# Fitting a minibinder to a winged helix domain-containing protein

A phenylalanine in a loop near the target's N-terminus offers an aromatic ring beside a patch of β-strands. The target is the conserved virulence factor B-like winged helix domain-containing protein from Flavobacteriaceae, and the binder is a helical miniprotein of 88 residues. All structures and binding effects here are computed, and none has been measured.

Target sequence: MVASSRLSKFLNNESVNFRVNEEVSLLVYRRSELGWDVVVNNMHRGLIFNSDVFQKIQVGDALQGFVKQIRPDKKLDIVLQPMGLKALEPAADQIFQALQEQGGFLKLNDSSSPEEIRSLLSMSKKTFKKAVGTLYKDKKITLEEDGIYMVTKTP

Starting binder: SNIRINLVVMIRLALRALISGDDSIKDGYQLFKKVVKRLKKLRKKNKKEYKETIKELLDIIKEYQKEDLDEKQKKRIDKFEKKLEKMA

Here is the predicted structure of the unmutated complex.
């Protein structure tokens, strides 16, 4: 295919200079066996692996995402949710919103099953425990034997 | 400006898909469908930019039509061109 070598080489990864977890704009342009091919910041090639997709996406979607890593071939691995500390911030907000919707109480604790946590909050038990820890340190919740309480009445 | 840049990237990807053939053709048509949808939104917002953007997209299609294409590739690309010309 002669056209692919001369006209279709408009994406350029030679000078990528992203930090891990840096927020980027995405255009989804192709479904493949490994996942979804994307254009990053209208300029670079990237890939979202199937295992990193937790939301419905389709070709033509314009999304925000985050750099997971830069491969040796300079292609970008992309995720749709922030990793590490940024993931905890959304998870902490999600727990706090659930508390508000449930009148300031959730029947969840360290003994709750991973399945129960995933069913109620759509997160892993590992993420849940970290997010609860953040909310507790920020004095936004208290931890009791029967569950989690939003701080609105008593320390 | 960001809408125009996105549309340029989308049309180039769609045309690349139509030239590559096989499974990529479906993605090319889906991308073009989104280009048309976004152009209609742009027309409502900024008629001058809409006309300039369509002209730029047609110029890009003409670039691809200059390549040594087979009859199937030519027909697929001609559909995009005709659609945009009707909208211009």
């Amino acid at each position: 295919m002669v056209a692919s070598s001369r006209l279709s080489k408009f994406l350029n990864n030679e000078s990528v200079n992203f930090r891990v977890n840096e927020e980027v704009s995405l255009l989804v342009y192709r479904r493949s066996e490994l996942g979804w091919d994307v254009v990053v910041n209208n300029m670079h090639r990237g890939l979202i692996f199937n295992s990193d997709v937790f939301q419905k996406i389709q070709v033509g979607d314009a999304l925000q995402g985050f750099v997971k890593q830069i491969r040796p071939d300079k292609k970008l691995d992309i995720v749709l949710q922030p990793m590490g500390l940024k993931a905890l911030e959304p998870a902490a907000d999600q727990i706090f919103q659930a508390l508000q919707e449930q009148g300031g109480f959730l029947k969840l604790n360290d003994s709750s099953s991973p399945e129960e946590i995933r069913s109620l909050l759509s997160m892993s038990k590992k993420t849940f425990k970290k997010a609860v820890g953040t909310l507790y340190k920020d004095k936004k919740i208290t931890l009791e034997e029967d569950g989690i309480y939003m701080v609105t009445k008593t320390p | 400006s960001n809408i125009r840049i996105n549309l340029v990237v989308m049309i180039r990807l769609a045309l690349r898909a139509l030239i590559s053939g096989d499974d990529s053709i479906k993605d090319g048509y889906q991308l073009f469908k989104k280009v048309v949808k976004r152009l209609k939104k742009l027309r409502k917002k900024n008629k001058k930019e809409y006309k300039e953007t369509i002209k730029e997209l047609l110029d890009i299609i003409k670039e691809y039509q200059k390549e040594d294409l087979d009859e199937k590739q030519k027909k697929r690309i001609d559909k995009f061109e005709k659609k945009l010309e009707k909208m211009a």

Binder helix 1 lies against target F10, L27, Y29, V39 and N42, while helix 2 meets target Y29, V59 and D61. Every substitution is in the binder, and each candidate is built on the running best and compared with it.

## The two helices and the loop

The first candidate, L13I with I19K, is a poorer predicted binder. Binder L13 rests against target F10 and Y29, whereas I19 has no steady contact. The variant cannot be placed reliably. Isoleucine's branch near the backbone may suit the aromatic pair badly, but the lysine could also be responsible.

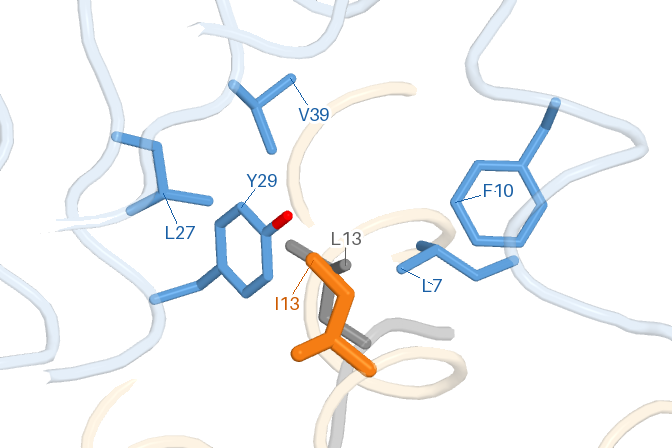
L13I near target F10 and Y29, with the old side chain gray, the new one orange and target residues blue. Each close-up shows one of several predicted models, with close polar atoms joined by dashes; a bond that most other predictions lack is treated as absent in the text.

D27Q is expected to be a much weaker binder. The aspartate in helix 2 touches target V59, and with glutamine no trustworthy complex emerges. That contact alone explains little, though the lost charge may matter near target R30.

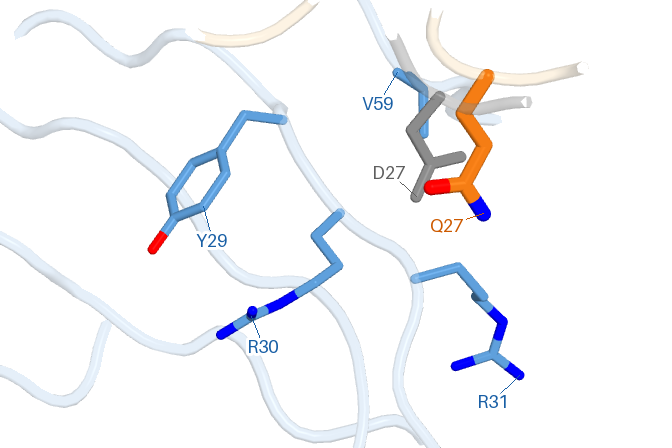
D27Q with target Y29, R30, R31 and V59.

With R12Y, predicted binding is sharply reduced. The arginine lies along target F10, while the tyrosine variant finds no dependable placement. A rigid ring may be a poor replacement for a flexible, positively charged chain here.

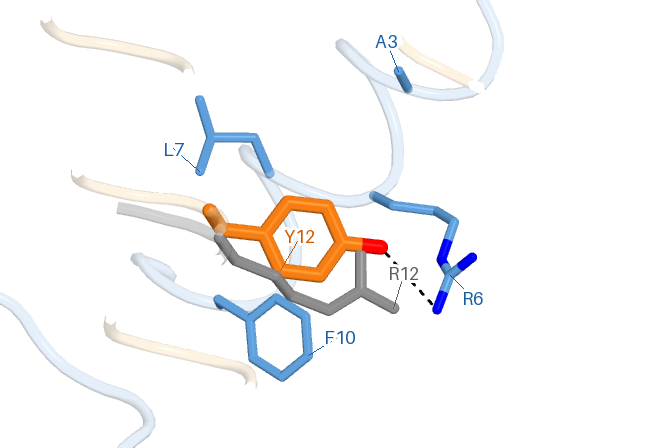
R12Y with target R6, L7 and F10.

V9W comes out far behind in the prediction. Valine in helix 1 sits against target V39, and tryptophan leaves the binding mode uncertain, probably because it needs more room than this spot allows.

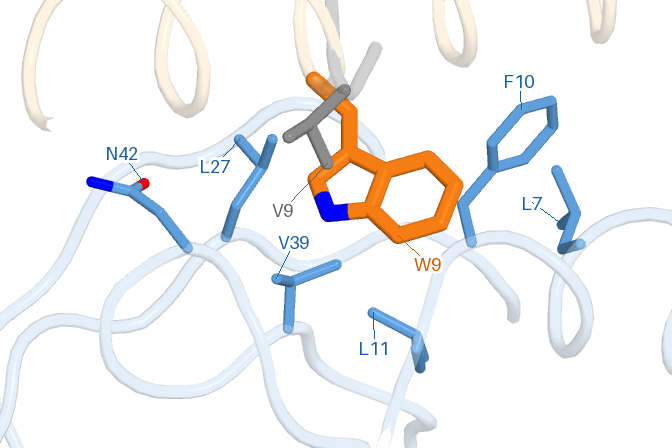
V9W among target F10, L27, V39 and N42.

E67W is predicted to be neutral. This loop position trades a salt bridge with target R6 for packing against target V2, R6 and L7. The two interactions seem to be worth about the same, and glutamate stays.

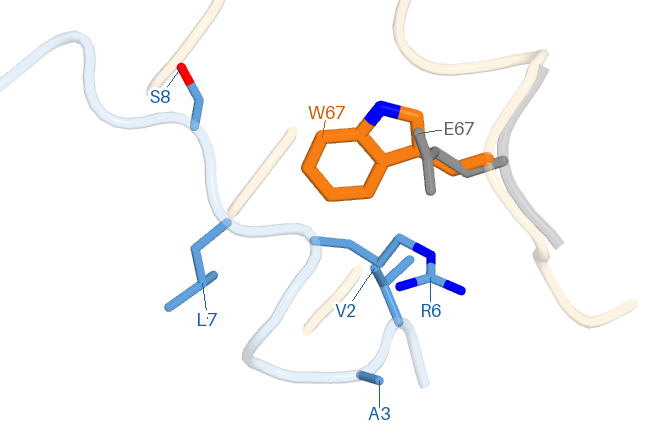
E67W beside target V2, R6 and L7.

R12K is a better predicted binder and becomes the running best. Lysine keeps the contact with target F10, and binder D27 now also reaches target R30. A slimmer side chain with the same charge may let the helices settle more closely.

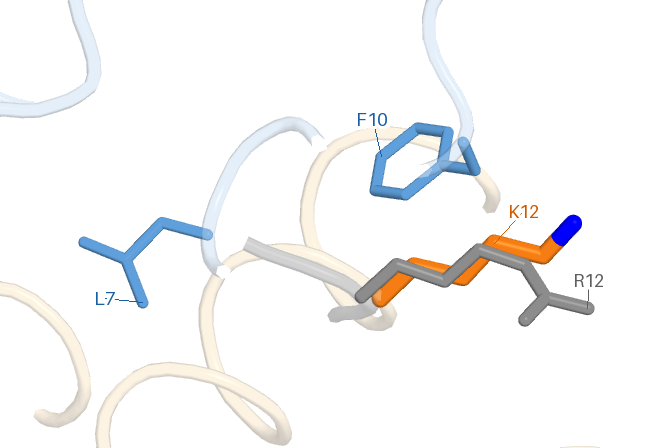
R12K beside target L7 and F10.

## The strand surface and its borders

M10H with L13I is predicted to be strongly deleterious. Binder M10 lies against target L27, and L13 against target F10 and Y29, but the variant has no reliable position on the target. L13I has now appeared in two losing candidates, though never alone.

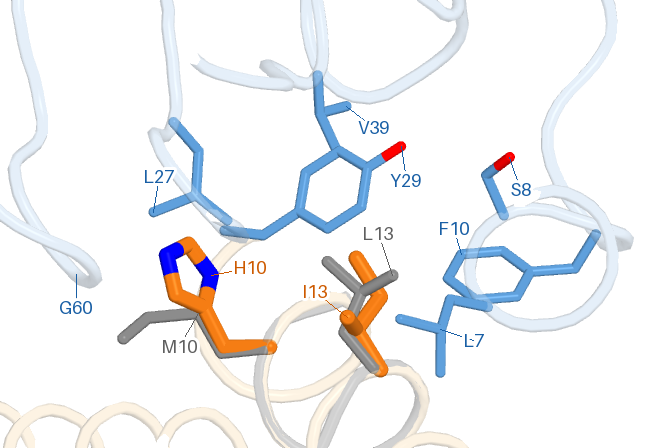
M10H and L13I laid onto the earlier design's pose, with target F10, L27 and Y29.

N2F comes out behind in the prediction. The asparagine near the start of helix 1 has no steady contact, and phenylalanine only grazes target S25 and N42. The ring may be left too exposed to contribute.

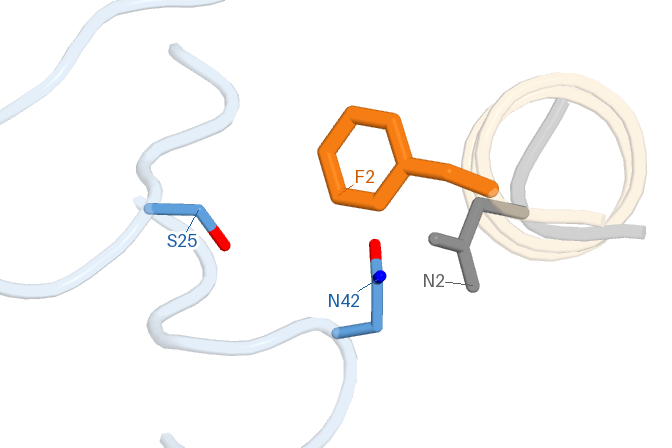
N2F near target S25 and N42.

M10D with K12R gives a far poorer predicted binder. The contacts of binder M10 with target L27 and of K12 with target F10 give way to an uncertain complex. Since the starting design docks with arginine at 12, suspicion falls on placing a carboxylate beside a leucine.

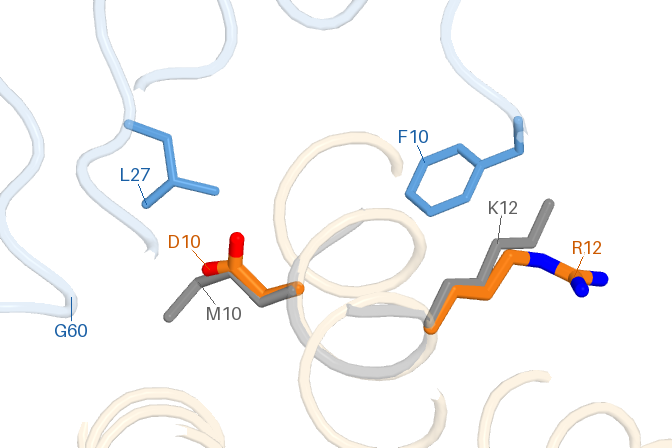
M10D and K12R laid onto the earlier design's pose, with target F10, L27 and G60.

D27Y greatly reduces predicted binding. Aspartate touches target R30 and V59, whereas the tyrosine variant cannot be docked with confidence. Like glutamine, tyrosine is larger and uncharged, so either size or charge could be the cause.

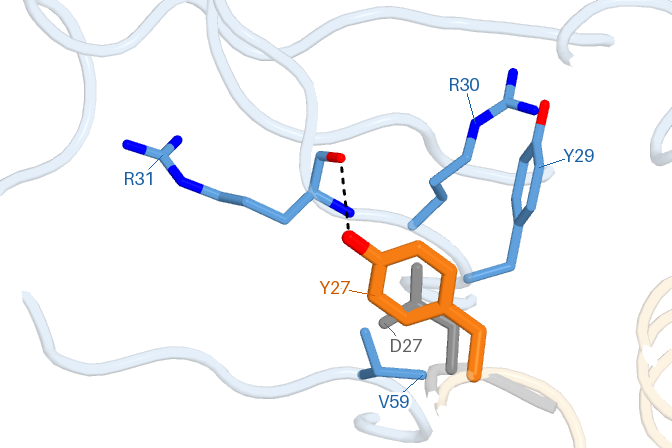
D27Y with target Y29, R30, R31 and V59.

Predicted binding is essentially unchanged by V9T. Valine touches target F10 and V39, while threonine touches target L27 and V39 and forms a hydrogen bond with target N42. Similar size probably makes the exchange tolerable, and valine is retained.

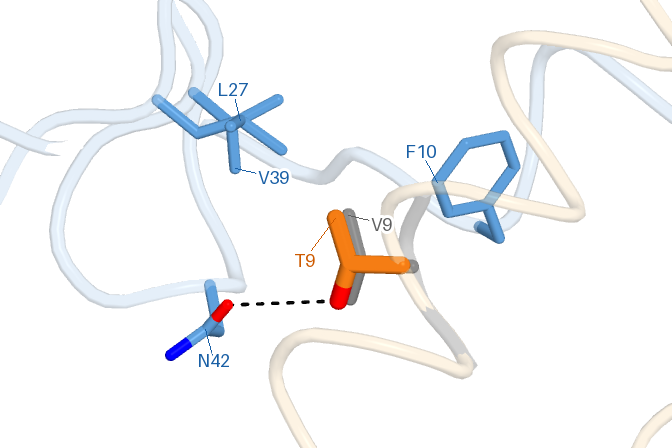
V9T among target F10, L27, V39 and N42.

M10S is predicted to be beneficial and joins the running best. Serine only brushes target L27, where methionine makes fuller contact, but binder Q30 and R38 gain hydrogen bonds to the backbone of target V59 and G60, respectively. Removing bulk from helix 1 may let helix 2 approach the target more closely.

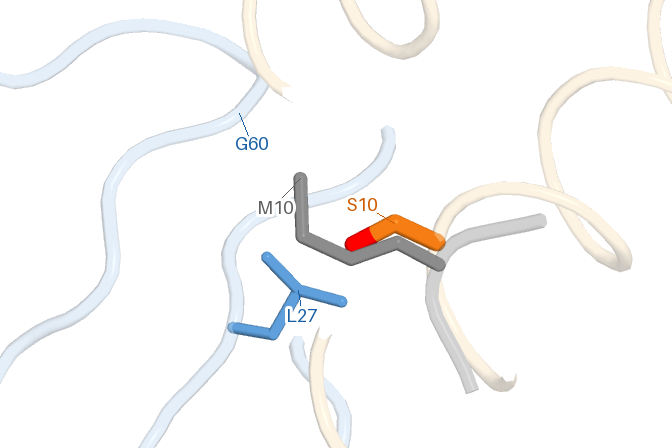
M10S beside target L27 and G60.

S10E with K34L is expected to be a much weaker binder. Serine lightly touches target L27, and binder K34 lies against target G60 and forms a salt bridge with target D61. No credible complex remains. Losing the bridge and adding an acid beside a leucine are both plausible causes.

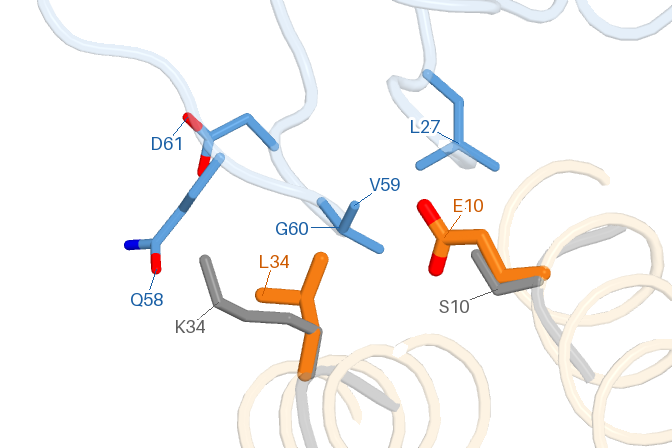
S10E and K34L laid onto the earlier design's pose, with target L27, G60 and D61.

## The flanks near target N42 and L7

N6F with S20E improves predicted binding, and both are carried forward. Asparagine only skims target L27, N42 and A62, while phenylalanine packs against them, as suits a partly hydrophobic patch. At the other end of helix 1, serine has no steady contact and glutamate grazes target A3, S4, L7 and R30. The ring makes the more visible change, but neither substitution is tested alone.

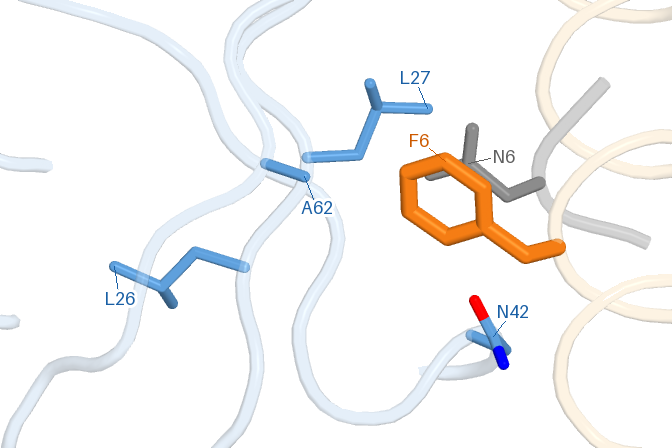
N6F with target L27, N42 and A62.

D27G with E67L comes out far behind in the prediction. Binder D27 touches target V59 and E67 forms a salt bridge with target R6, but the variant has no well-defined placement. Because position 67 tolerated tryptophan earlier, glycine is the likelier cause: it removes the charge and can destabilize a helix.

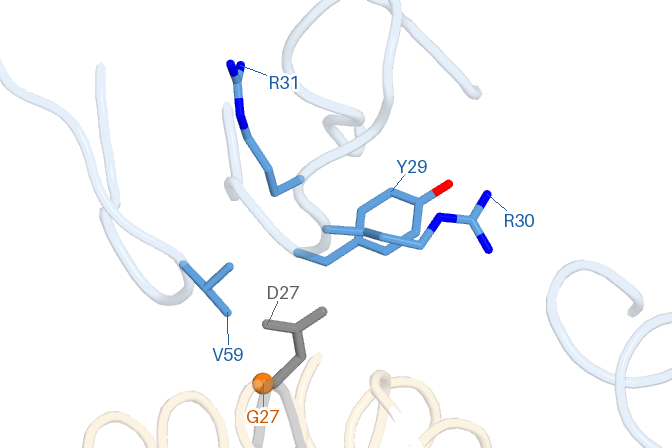
D27G laid onto the earlier design's pose, with target Y29, R30 and V59.

V9W, tried on the updated running best, is again predicted to be strongly deleterious. Valine now touches target V39 and N42, and tryptophan once more prevents reliable docking. The intervening substitutions apparently make no room for it.

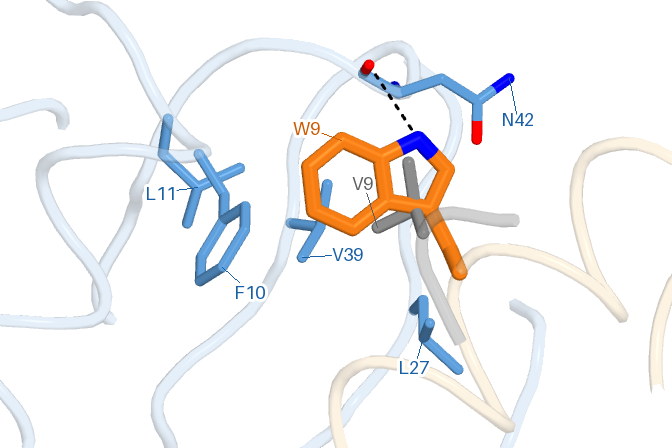
V9W with target F10, L27, V39 and N42.

N2F with S24Y is expected to be a stronger binder and becomes the running best. Asparagine only grazes target N42, whereas F2 nestles against target S25, N41 and N42, and its backbone forms a hydrogen bond with N42. In helix 2, tyrosine replaces a serine with no steady contact and lies against target R6, L7 and R30. Binder V9, L13 and A17 also gain contacts with target F10, S8 and L7, respectively. N2F alone came out behind earlier, so the tyrosine may drive the gain, or the new background may seat F2 better.

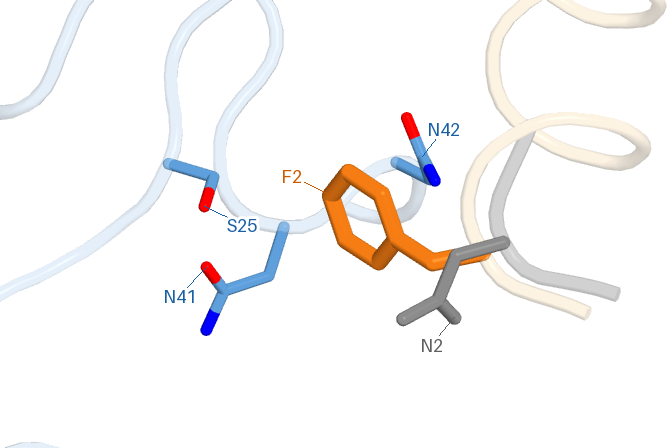
N2F beside target S25, N41 and N42.

Y24I with R38F is a far poorer predicted binder. Isoleucine touches target V2 and L7 but gives up tyrosine's contacts with target R6 and R30. Phenylalanine merely brushes target A62 and lacks arginine's hydrogen bond to the target G60 backbone. Binder F6 also loses target N42, and binder A17 and E20 lose target L7. The interface seems to loosen broadly, and the two effects cannot be separated.

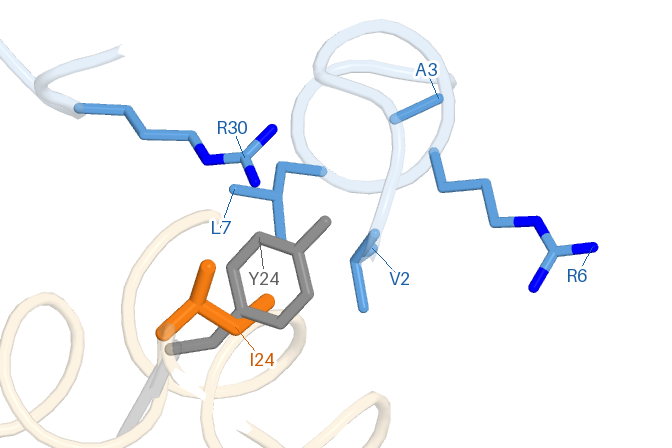
Y24I with target V2, R6, L7 and R30.

## The whole interface

The best design overall carries N2F, N6F, M10S, R12K, S20E and S24Y. It is a far better predicted binder than the start, and its interface is modelled with confidence.

Final binder: SFIRIFLVVSIKLALRALIEGDDYIKDGYQLFKKVVKRLKKLRKKNKKEYKETIKELLDIIKEYQKEDLDEKQKKRIDKFEKKLEKMA

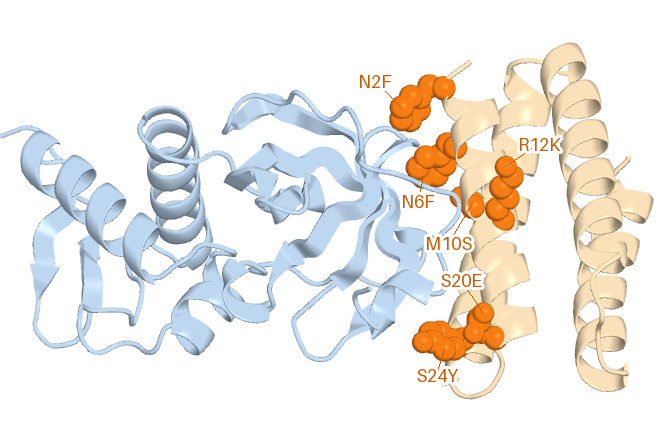
The final complex, with the target pale blue, the binder pale orange and side chains that differ from the start as orange spheres.

The predictions favor a helix 1 with a small, valine-sized residue at 9 against target F10 and V39, leucine at 13 against target F10 and Y29, and lysine at 12 beside target F10. At binder position 10, serine is preferred to methionine. Aromatic rings cover the flanks, with binder F2 and F6 near target N42 and Y24 against target R6, L7 and R30, although each arrived with a second substitution.

Charged partners complete the modelled interface. Binder E20 pairs with target R6, binder D23 and D27 with target R30, and binder K34 with target D61, while binder R38 bonds to the target G60 backbone.

The clearest changes to avoid, by prediction, are tryptophan at 9, tyrosine at 12 and replacing the aspartate at 27. Acids or histidine at 10, isoleucine at 13 or 24, and hydrophobic replacements for K34 or R38 also look unfavorable, though that evidence comes only from paired substitutions.